The target is dynein axonemal light chain 1.

Target sequence: MDNNLALLINVEKLSLSTNMIERISGIGSLKYLRILSLSRNNIKTFSGLEAIGDHLEELWISYNLIEKIKGVSALKALKILYMGNNLVKDWAEFNRLQEIPNLQDLLFINNPICENMDVESWRVQVIKRLPALKKLDAIPIVYATYLLIYIFYRITQ

Starting minibinder sequence: GKDFNVAKVLKKALDAKKLPAKTIDGKKFNVYEYKDGDKFVYVLSDIPLDTLASSPSSIKITKDPKDLDNEKEF

Co-folded model of the target and the binder:
């Protein structure tokens, strides 16, 4: 194997913000990478991130061009996803976040899907779809506030 | 650029010109510079790049020199 790849293995935090990136690659050797920032690039999908999906815990990908959330099931360790200011416009794509089993903290403001919703309606819709979520848009989810909606969701499933 | 290969960038940075260190949010970063076409690539690392294999590290890679002073990342 390439000796220089061994030098990369211990990177835990990597910021690639503001690099005009469209497609990322060459990160599979970063087996201890826990935190990745791709903020303020030109990224359209989560392609390439499957290579670190078993151990990546935080992904900062706000201010990109993401329309499709395809392939996120590979992000098995991900707890924190910051993807505000992207281009997600429908619930079918949003619902793919259900494929991230450990997701706890989501930033999703300023995507087209939430454009015509007041804040409480937006939070209700997210909580229905991601009932294990602990924080949304920087505000903790206090489930006592949403108890009736949560009970209704449980009964109708 | 369109495609961004992290391993390739870090490999080039190992042979890069070392610049004066920067302090970002109270933490000291080693700064490396190399030329990619008509632009410069800056790599910041909280440990020397030649010690990456022996210690956990935090790395920032940017083509924007204004990001060298960005205190809100890391």
């Amino acid at each position: 194997m390439d000796n220089n790849l061994a030098l990369l293995i211990n990177v835990e935090k990597l910021s690639l913000s503001t690099n005009m990136i469209e497609r990322i690659s060459g990160i599979g050797s970063l087996k201890y990478l826990r935190i990745l920032s791709l903020s303020r690039n030109n990224i359209k999908t989560f392609s390439g991130l499957e290579a670190i999906g078993d151990h990546l815990e935080e992904l900062w990908i706000s201010y990109n061009l993401i329309e499709k959330i395809k392939g996120v099931s590979a992000l098995k360790a991900l707890k924190i996803l910051y993807m505000g200011n992207n281009l997600v416009k429908d619930w079918a794509e949003f619902n793919r976040l259900q494929e991230i089993p450990n997701l706890q903290d989501l930033l999703f403001i300023n995507n087209p899907i939430c454009e015509n919703m007041d804040v409480e309606s937006w939070r209700v819709q997210v909580i229905k779809r991601l009932p294990a979520l602990k924080k949304l848009d920087a505000i903790p989810i206090v489930y006592a506030t949403y108890l009736l909606i949560y009970i209704f969701y449980r009964i109708t499933q | 650029g369109k495609d961004f290969n992290v391993a390739k960038v870090l490999k080039k940075a190992l042979d890069a010109k070392k610049l004066p260190a920067k302090t970002i949010d109270g933490k000291k970063f080693n700064v490396y510079e190399y030329k990619d076409g008509d632009k410069f690539v800056y790599v910041l690392s909280d440990i020397p790049l030649d010690t990456l294999a022996s210690s956990p590290s935090s790395i920032k890679i940017t083509k924007d020199p204004k990001d060298l002073d960005n205190e809100k990342e890391f």

All structures and binding outcomes described here are computer predictions rather than laboratory measurements.

Q: What happens when the starting binder receives V6->R/P56->K?

A: The pair is predicted to be tolerated, with no real gain, so the parent sequence stays the same. Binder V6 rests against target L14, I24 and I27 and makes a backbone hydrogen bond to S25. Arginine finds no steady partner there, and neighboring backbone bonds to target R23, S25 and G26 disappear. Meanwhile, binder K56 turns proline's simple contact with target E12 into a salt bridge, which may offset those losses.

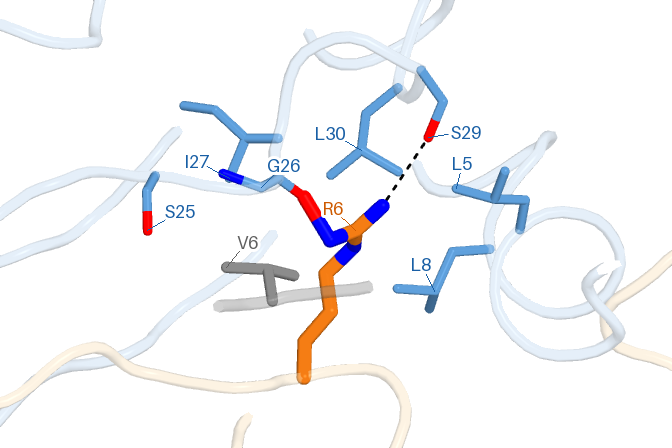
V6->R, with the old side chain in gray, the new one in orange, and target residues including S25, G26 and I27 in blue. Here and below, any dashes link polar atoms that lie close in one sampled model; the text counts only contacts that most of the models share.

Q: What does F74->A do at the binder's C-terminus?

A: Predicted binding is essentially unchanged, and the substitution is not kept. The phenylalanine lies across target K13, L14 and S15, whereas alanine only grazes target S62. The terminal ring apparently contributes less than its contacts suggest.

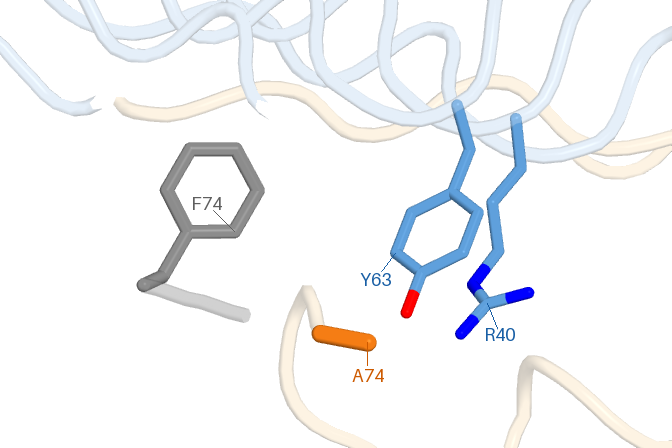
F74->A near target R40 and Y63, with the old binder overlaid on the new pose.

Q: How does F4->I, in the binder's first strand, fare?

A: It is predicted to boost binding, and this mutant becomes the parent sequence. Phenylalanine touches target L16, N19 and I21. Isoleucine settles against I21 and I24, keeps the backbone pairing with target R23 and S25, and adds a hydrogen bond to S25. Beta-branched side chains favor extended strands, so it may support that pairing while fitting the hydrophobic surface. Farther away, binder S55 takes over from L52 and A53 in bonding to target N10.

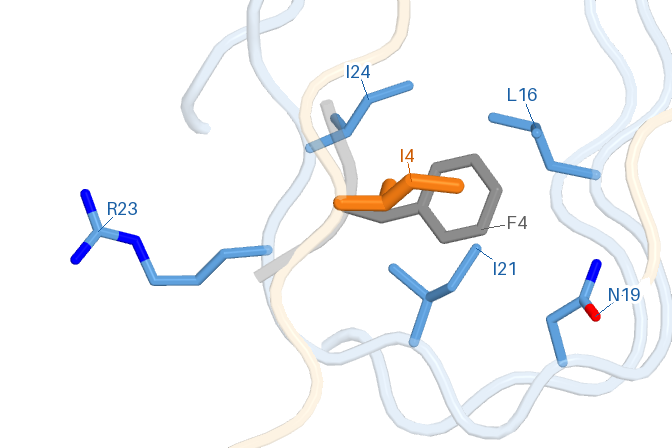
F4->I among target L16, N19, I21, R23 and I24.

Q: What comes of A7->E in the binder's first helix?

A: This substitution is predicted to be neutral, leaving the parent sequence as it is. Glutamate preserves alanine's packing and backbone bond with target G26, and also reaches target L5 and hydrogen bonds to S29. A new polar contact may do little more than repay the cost of displacing water.

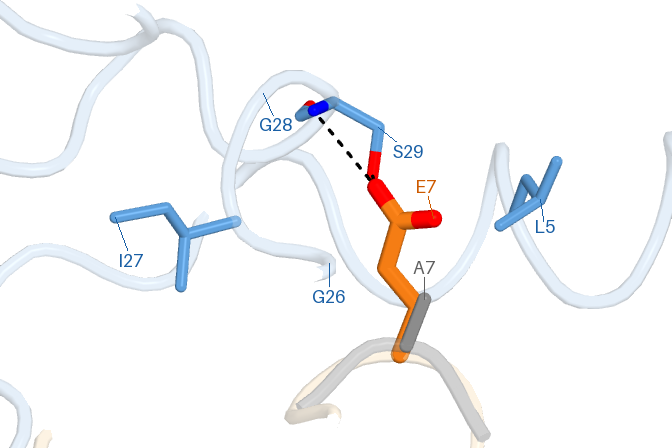
A7->E beside target L5, G26 and S29.

Q: How does the complex respond to A7->G/L10->Y/P56->F?

A: The combination is predicted to be severely damaging and is discarded. In the parent sequence, binder A7 meets target G26, while L10 and P56 both lean on target L8. The mutant cannot be placed reliably, so its contacts are unknown. Glycine may loosen the helix, and two aromatic rings may crowd target L8, but the effects cannot be separated.

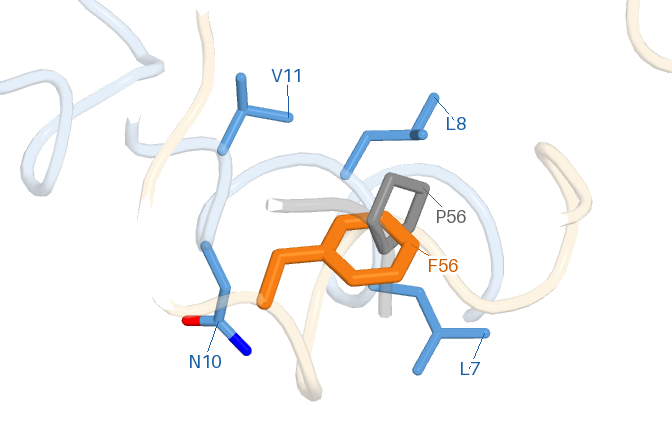
P56->F overlaid on the parent's pose, near target L7, L8, N10 and V11.

Q: What if a glutamate in the binder's tail is shortened by E73->D?

A: Binding is predicted to diminish, so E73 stays. The glutamate has no stable target contact in this parent, while aspartate forms a salt bridge with target R40 and a backbone hydrogen bond to S37. Elsewhere, binder S55 loses its bond to target N10, while binder K2 and L52 gain contacts. These changes do not explain the decline.

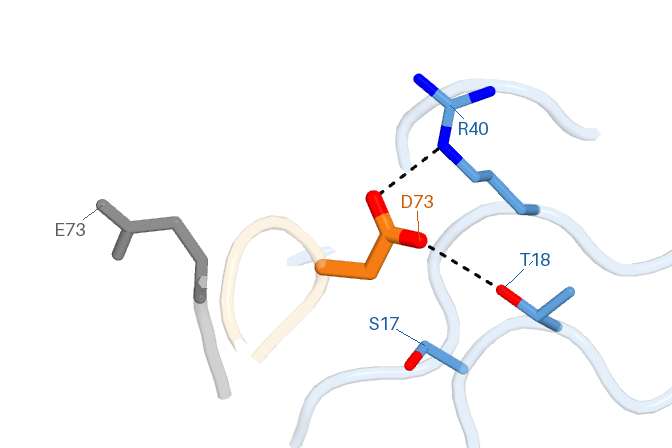
E73->D near target S17, T18 and R40, with the old binder overlaid on the new pose.

Q: What is the effect of V6->I/K63->H?

A: The mutant is predicted to bind about as well as the parent sequence and is not adopted. Binder H63 keeps lysine's backbone bond to target N19 and adds contacts with T18 and N19. However, binder I6 moves from valine's site at target L14, I24 and I27 toward L8 and L16, and backbone pairing with target R23 is lost at binder I4. Gains in one region plausibly cancel losses in the other.

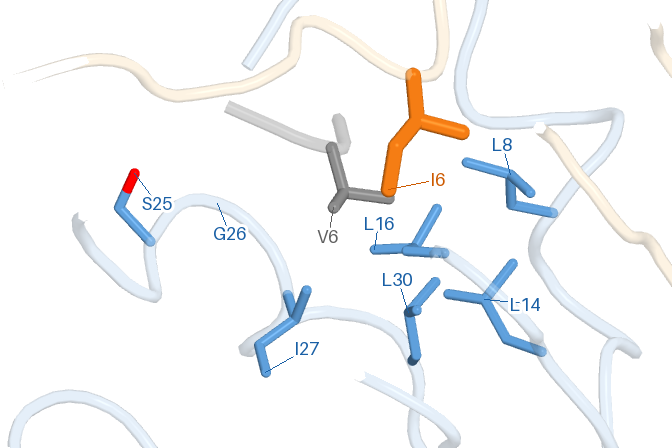
V6->I with target L8, L14, L16 and I27.

Q: Where does V6->S/I61->L/F74->A lead?

A: It is predicted to destabilize the complex greatly, and the parent sequence stands. Binder V6 and I61 normally cover a hydrophobic patch made of target L14, L16, I24 and I27, while F74 touches K13 and S15. No dependable bound arrangement emerges for the mutant. Since F74->A alone was tolerated in the starting binder, suspicion falls on the polar serine, the differently branched leucine, or both.

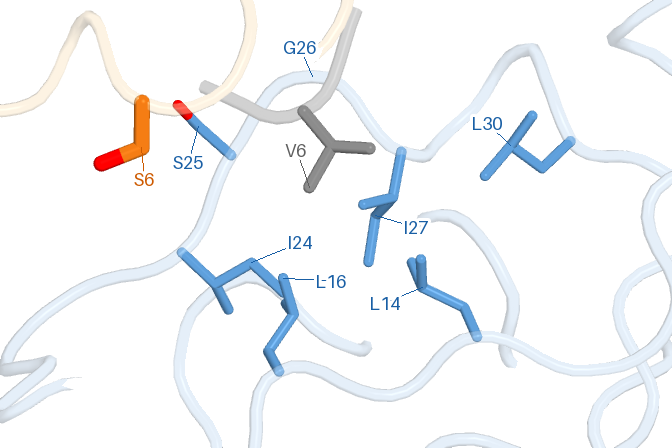
V6->S superimposed on the parent's pose, among target L14, L16, I24 and I27.

Q: How do two methionines, S57->M/I61->M, perform?

A: They are predicted to diminish binding, and neither is retained. Binder M57 keeps serine's backbone bonds to target E12 and K13 and adds packing against L7, N10 and V11. Binder M61 holds its backbone bonds and still touches target L16, but trades L14 for N19. A flexible chain may fill this site less well than isoleucine, although either substitution could be responsible.

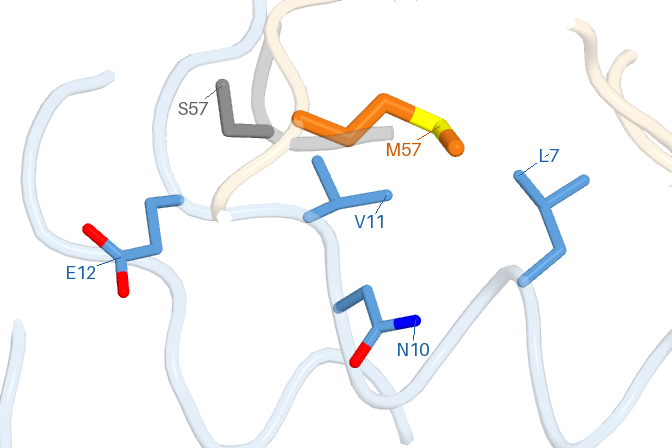
S57->M next to target L7, N10, V11 and E12.

Q: What follows from S55->A/I61->F?

A: A large loss of binding is predicted, so both are dropped. Binder S55 hydrogen bonds to target N10 and the backbone of L7, and I61 sits against target L14 and L16. The mutant's position on the target is uncertain. Alanine lacks the hydroxyl for those bonds, and phenylalanine may be too bulky where the binder and target strands pair.

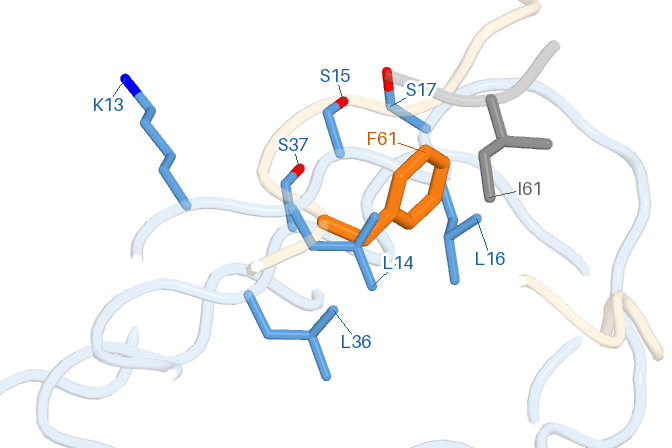
I61->F placed on the parent's pose, near target L14, S15 and L16.

Q: What about P56->I/I59->N?

A: This pair is predicted to be highly damaging and is set aside. Binder P56 contacts target L8, while I59 packs against V11 and L14 and pairs its backbone with target K13 and S15. There is no trustworthy model of the new contacts. Putting a polar amide against hydrophobic residues is a likely cost, and removing proline may also relax the preceding loop.

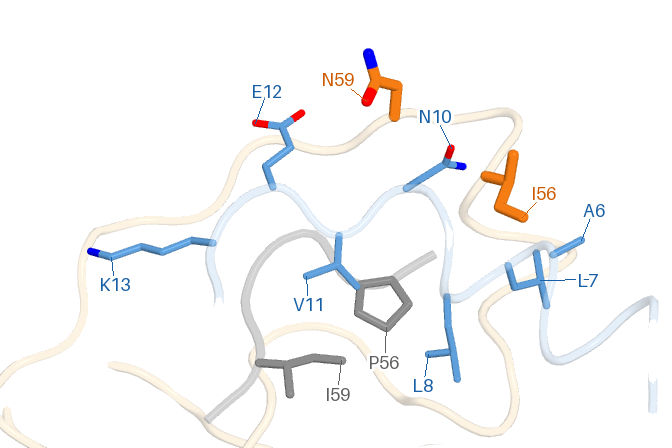
P56->I/I59->N overlaid on the parent's pose, with target L7, L8, V11 and K13.

Q: What does I61->V do on its own?

A: It is predicted to diminish binding sharply, so isoleucine remains. Valine keeps the backbone bonds to target S15 and N19 and the packing against L16, but no longer reaches target L14. Binder S55 also loses its bond to target N10. The side chains differ by just one carbon, which suggests that this site needs close hydrophobic filling as well as backbone pairing.

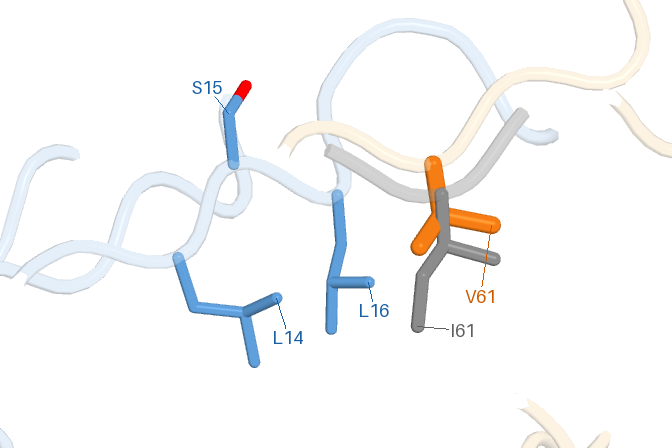
I61->V against target L14, S15 and L16.

Q: And I61->H at the same position?

A: Histidine is predicted to destabilize the complex severely and is not carried forward. Isoleucine's contacts with target L14, S15, L16 and N19 give way to a model with no well-defined binding mode. A flat, polar ring is probably a poor replacement for a branched hydrocarbon beside two leucines.

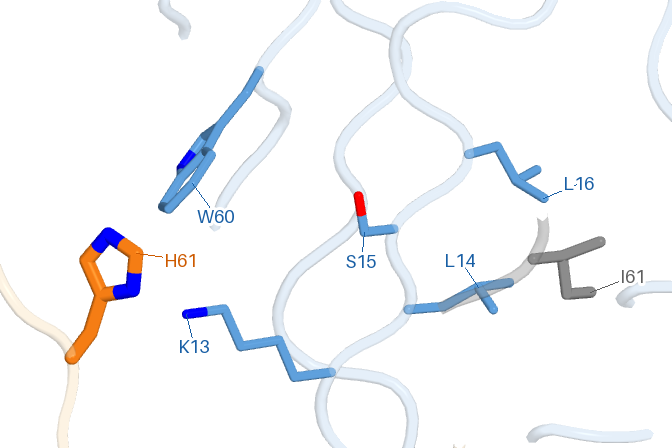
I61->H superimposed on the parent's pose, near target L14, S15, L16 and W60.

Q: How does V6->I/L49->Y/K60->A turn out?

A: The trio is predicted to be advantageous and becomes the parent sequence. Binder Y49 packs against target L8, which leucine only brushed. Binder I6 retains target I24, I27 and the S25 backbone bond, exchanging L14 for G26, while A60 largely gives up lysine's contact with target S15. Binder L52 also gains target N4 and L7, though binder A7 loses its bond to G26. Better coverage of the target's N-terminal helix is a plausible cause, but no single substitution can be credited.

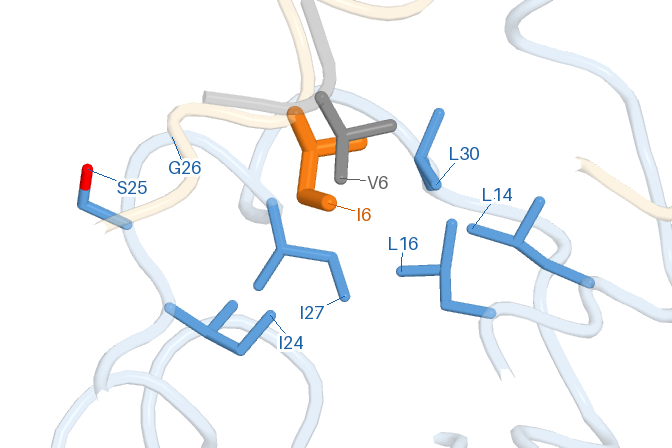
V6->I among target I24, S25, G26 and I27.

Q: What results from A13->V in the binder's first helix?

A: It is predicted to be very damaging, and alanine is kept. Both side chains make only glancing contact with target L8, so the local contacts reveal little. Binder I59 does lose its packing against that leucine. Valine is bulkier and less suited to helices, and may disturb the binder's own fold.

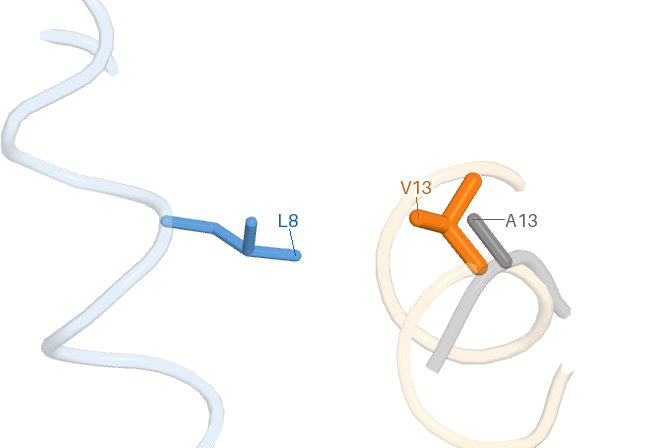
A13->V beside target L8.

Q: What happens with L10->F/S58->D/I61->N?

A: Predicted binding falls steeply, and the parent sequence is unchanged. Beforehand, binder L10 rests on target L8, S58 skims K13, and I61 packs against L16 while bonding to S15 and N19. Afterward, the binder cannot be positioned with confidence. Asparagine at 61 fits the pattern of other unfavorable replacements there, although the accompanying substitutions may contribute.

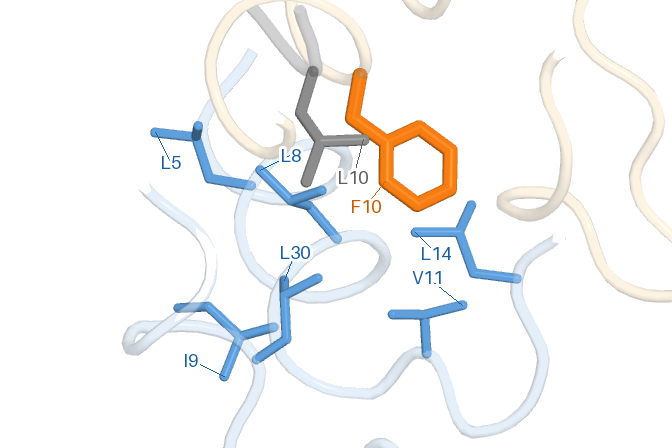
L10->F with target L5, L8, I9, V11 and L14.

Q: What does I6->V/A7->E do to this parent sequence?

A: It is predicted to stabilize the complex, and both substitutions are carried forward. Valine keeps isoleucine's contacts with target I24, S25 and I27, but not G26. Binder A7 had only faint contact with target L5 and G26, whereas E7 makes a backbone bond to G26 and a hydrogen bond to S29. Binder I4 also regains a bond to target S25. A7->E was neutral earlier, so the benefit may come from restoring valine or depend on the changed background.

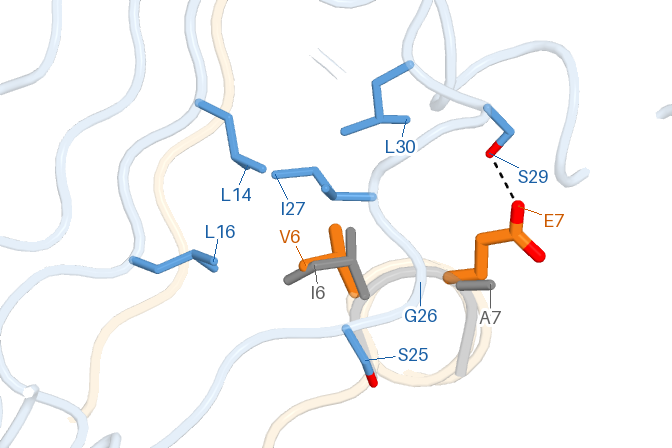
I6->V/A7->E near target S25, G26, I27 and S29.

Q: How does I59->V, in the binder's fifth strand, fare?

A: This substitution is predicted to destabilize the complex markedly and is rejected. Valine preserves the backbone pairing with target K13 and S15 and the packing against V11 and L14, but falls short of target L8. Binder T62 and D67 also lose their contacts with target S17 and T18. Isoleucine's extra reach may help seat the whole strand.

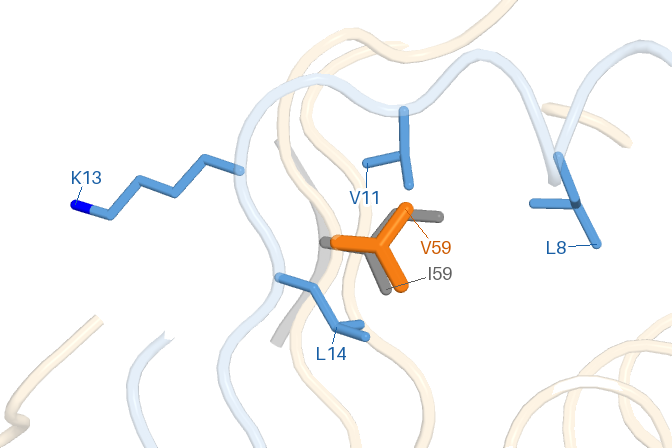
I59->V among target L8, V11, K13 and L14.

The best design overall carries F4->I/A7->E/L49->Y/K60->A. It is predicted to bind far better than the starting binder, with a confidently modelled interface.

Final sequence: GKDINVEKVLKKALDAKKLPAKTIDGKKFNVYEYKDGDKFVYVLSDIPYDTLASSPSSIAITKDPKDLDNEKEF

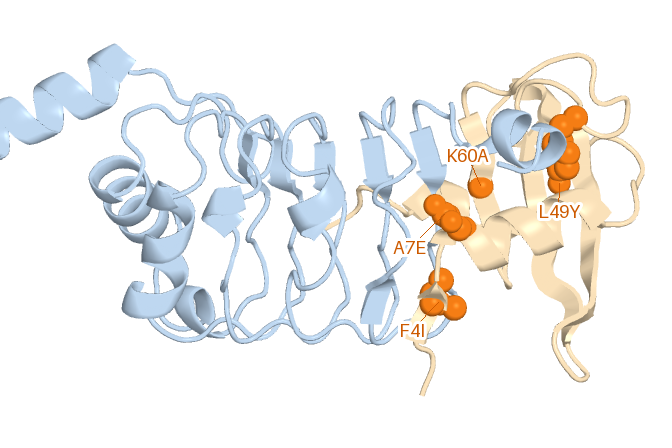
The whole final complex, with the target in pale blue, the binder in pale orange, and side chains that differ from the start as orange spheres.

The predictions favor a binder that pairs its backbone with two target strands and fills the adjoining hydrophobic surface with closely fitting side chains. Along target K13 to S15, they favor isoleucine at binder positions 59 and 61. Even valine is predicted to be very costly at either, and every mutant that alters one fares worse. Along target R23 to S25, the favored combination is isoleucine at binder position 4 and valine at 6, with glutamate at 7 able to reach target S29.

Around target L7 and L8, the best model uses a largely hydrophobic cover of binder L10, L14, Y49, L52 and P56, with S55 supplying a hydrogen bond and a small alanine retained at 13. Large side chains at binder positions 60 and 74 appear dispensable, while glutamate is preferred to aspartate at 73. The predictions argue against shortening the two central isoleucines or replacing them with polar or aromatic residues, and against assuming that an extra salt bridge or hydrogen bond will improve binding.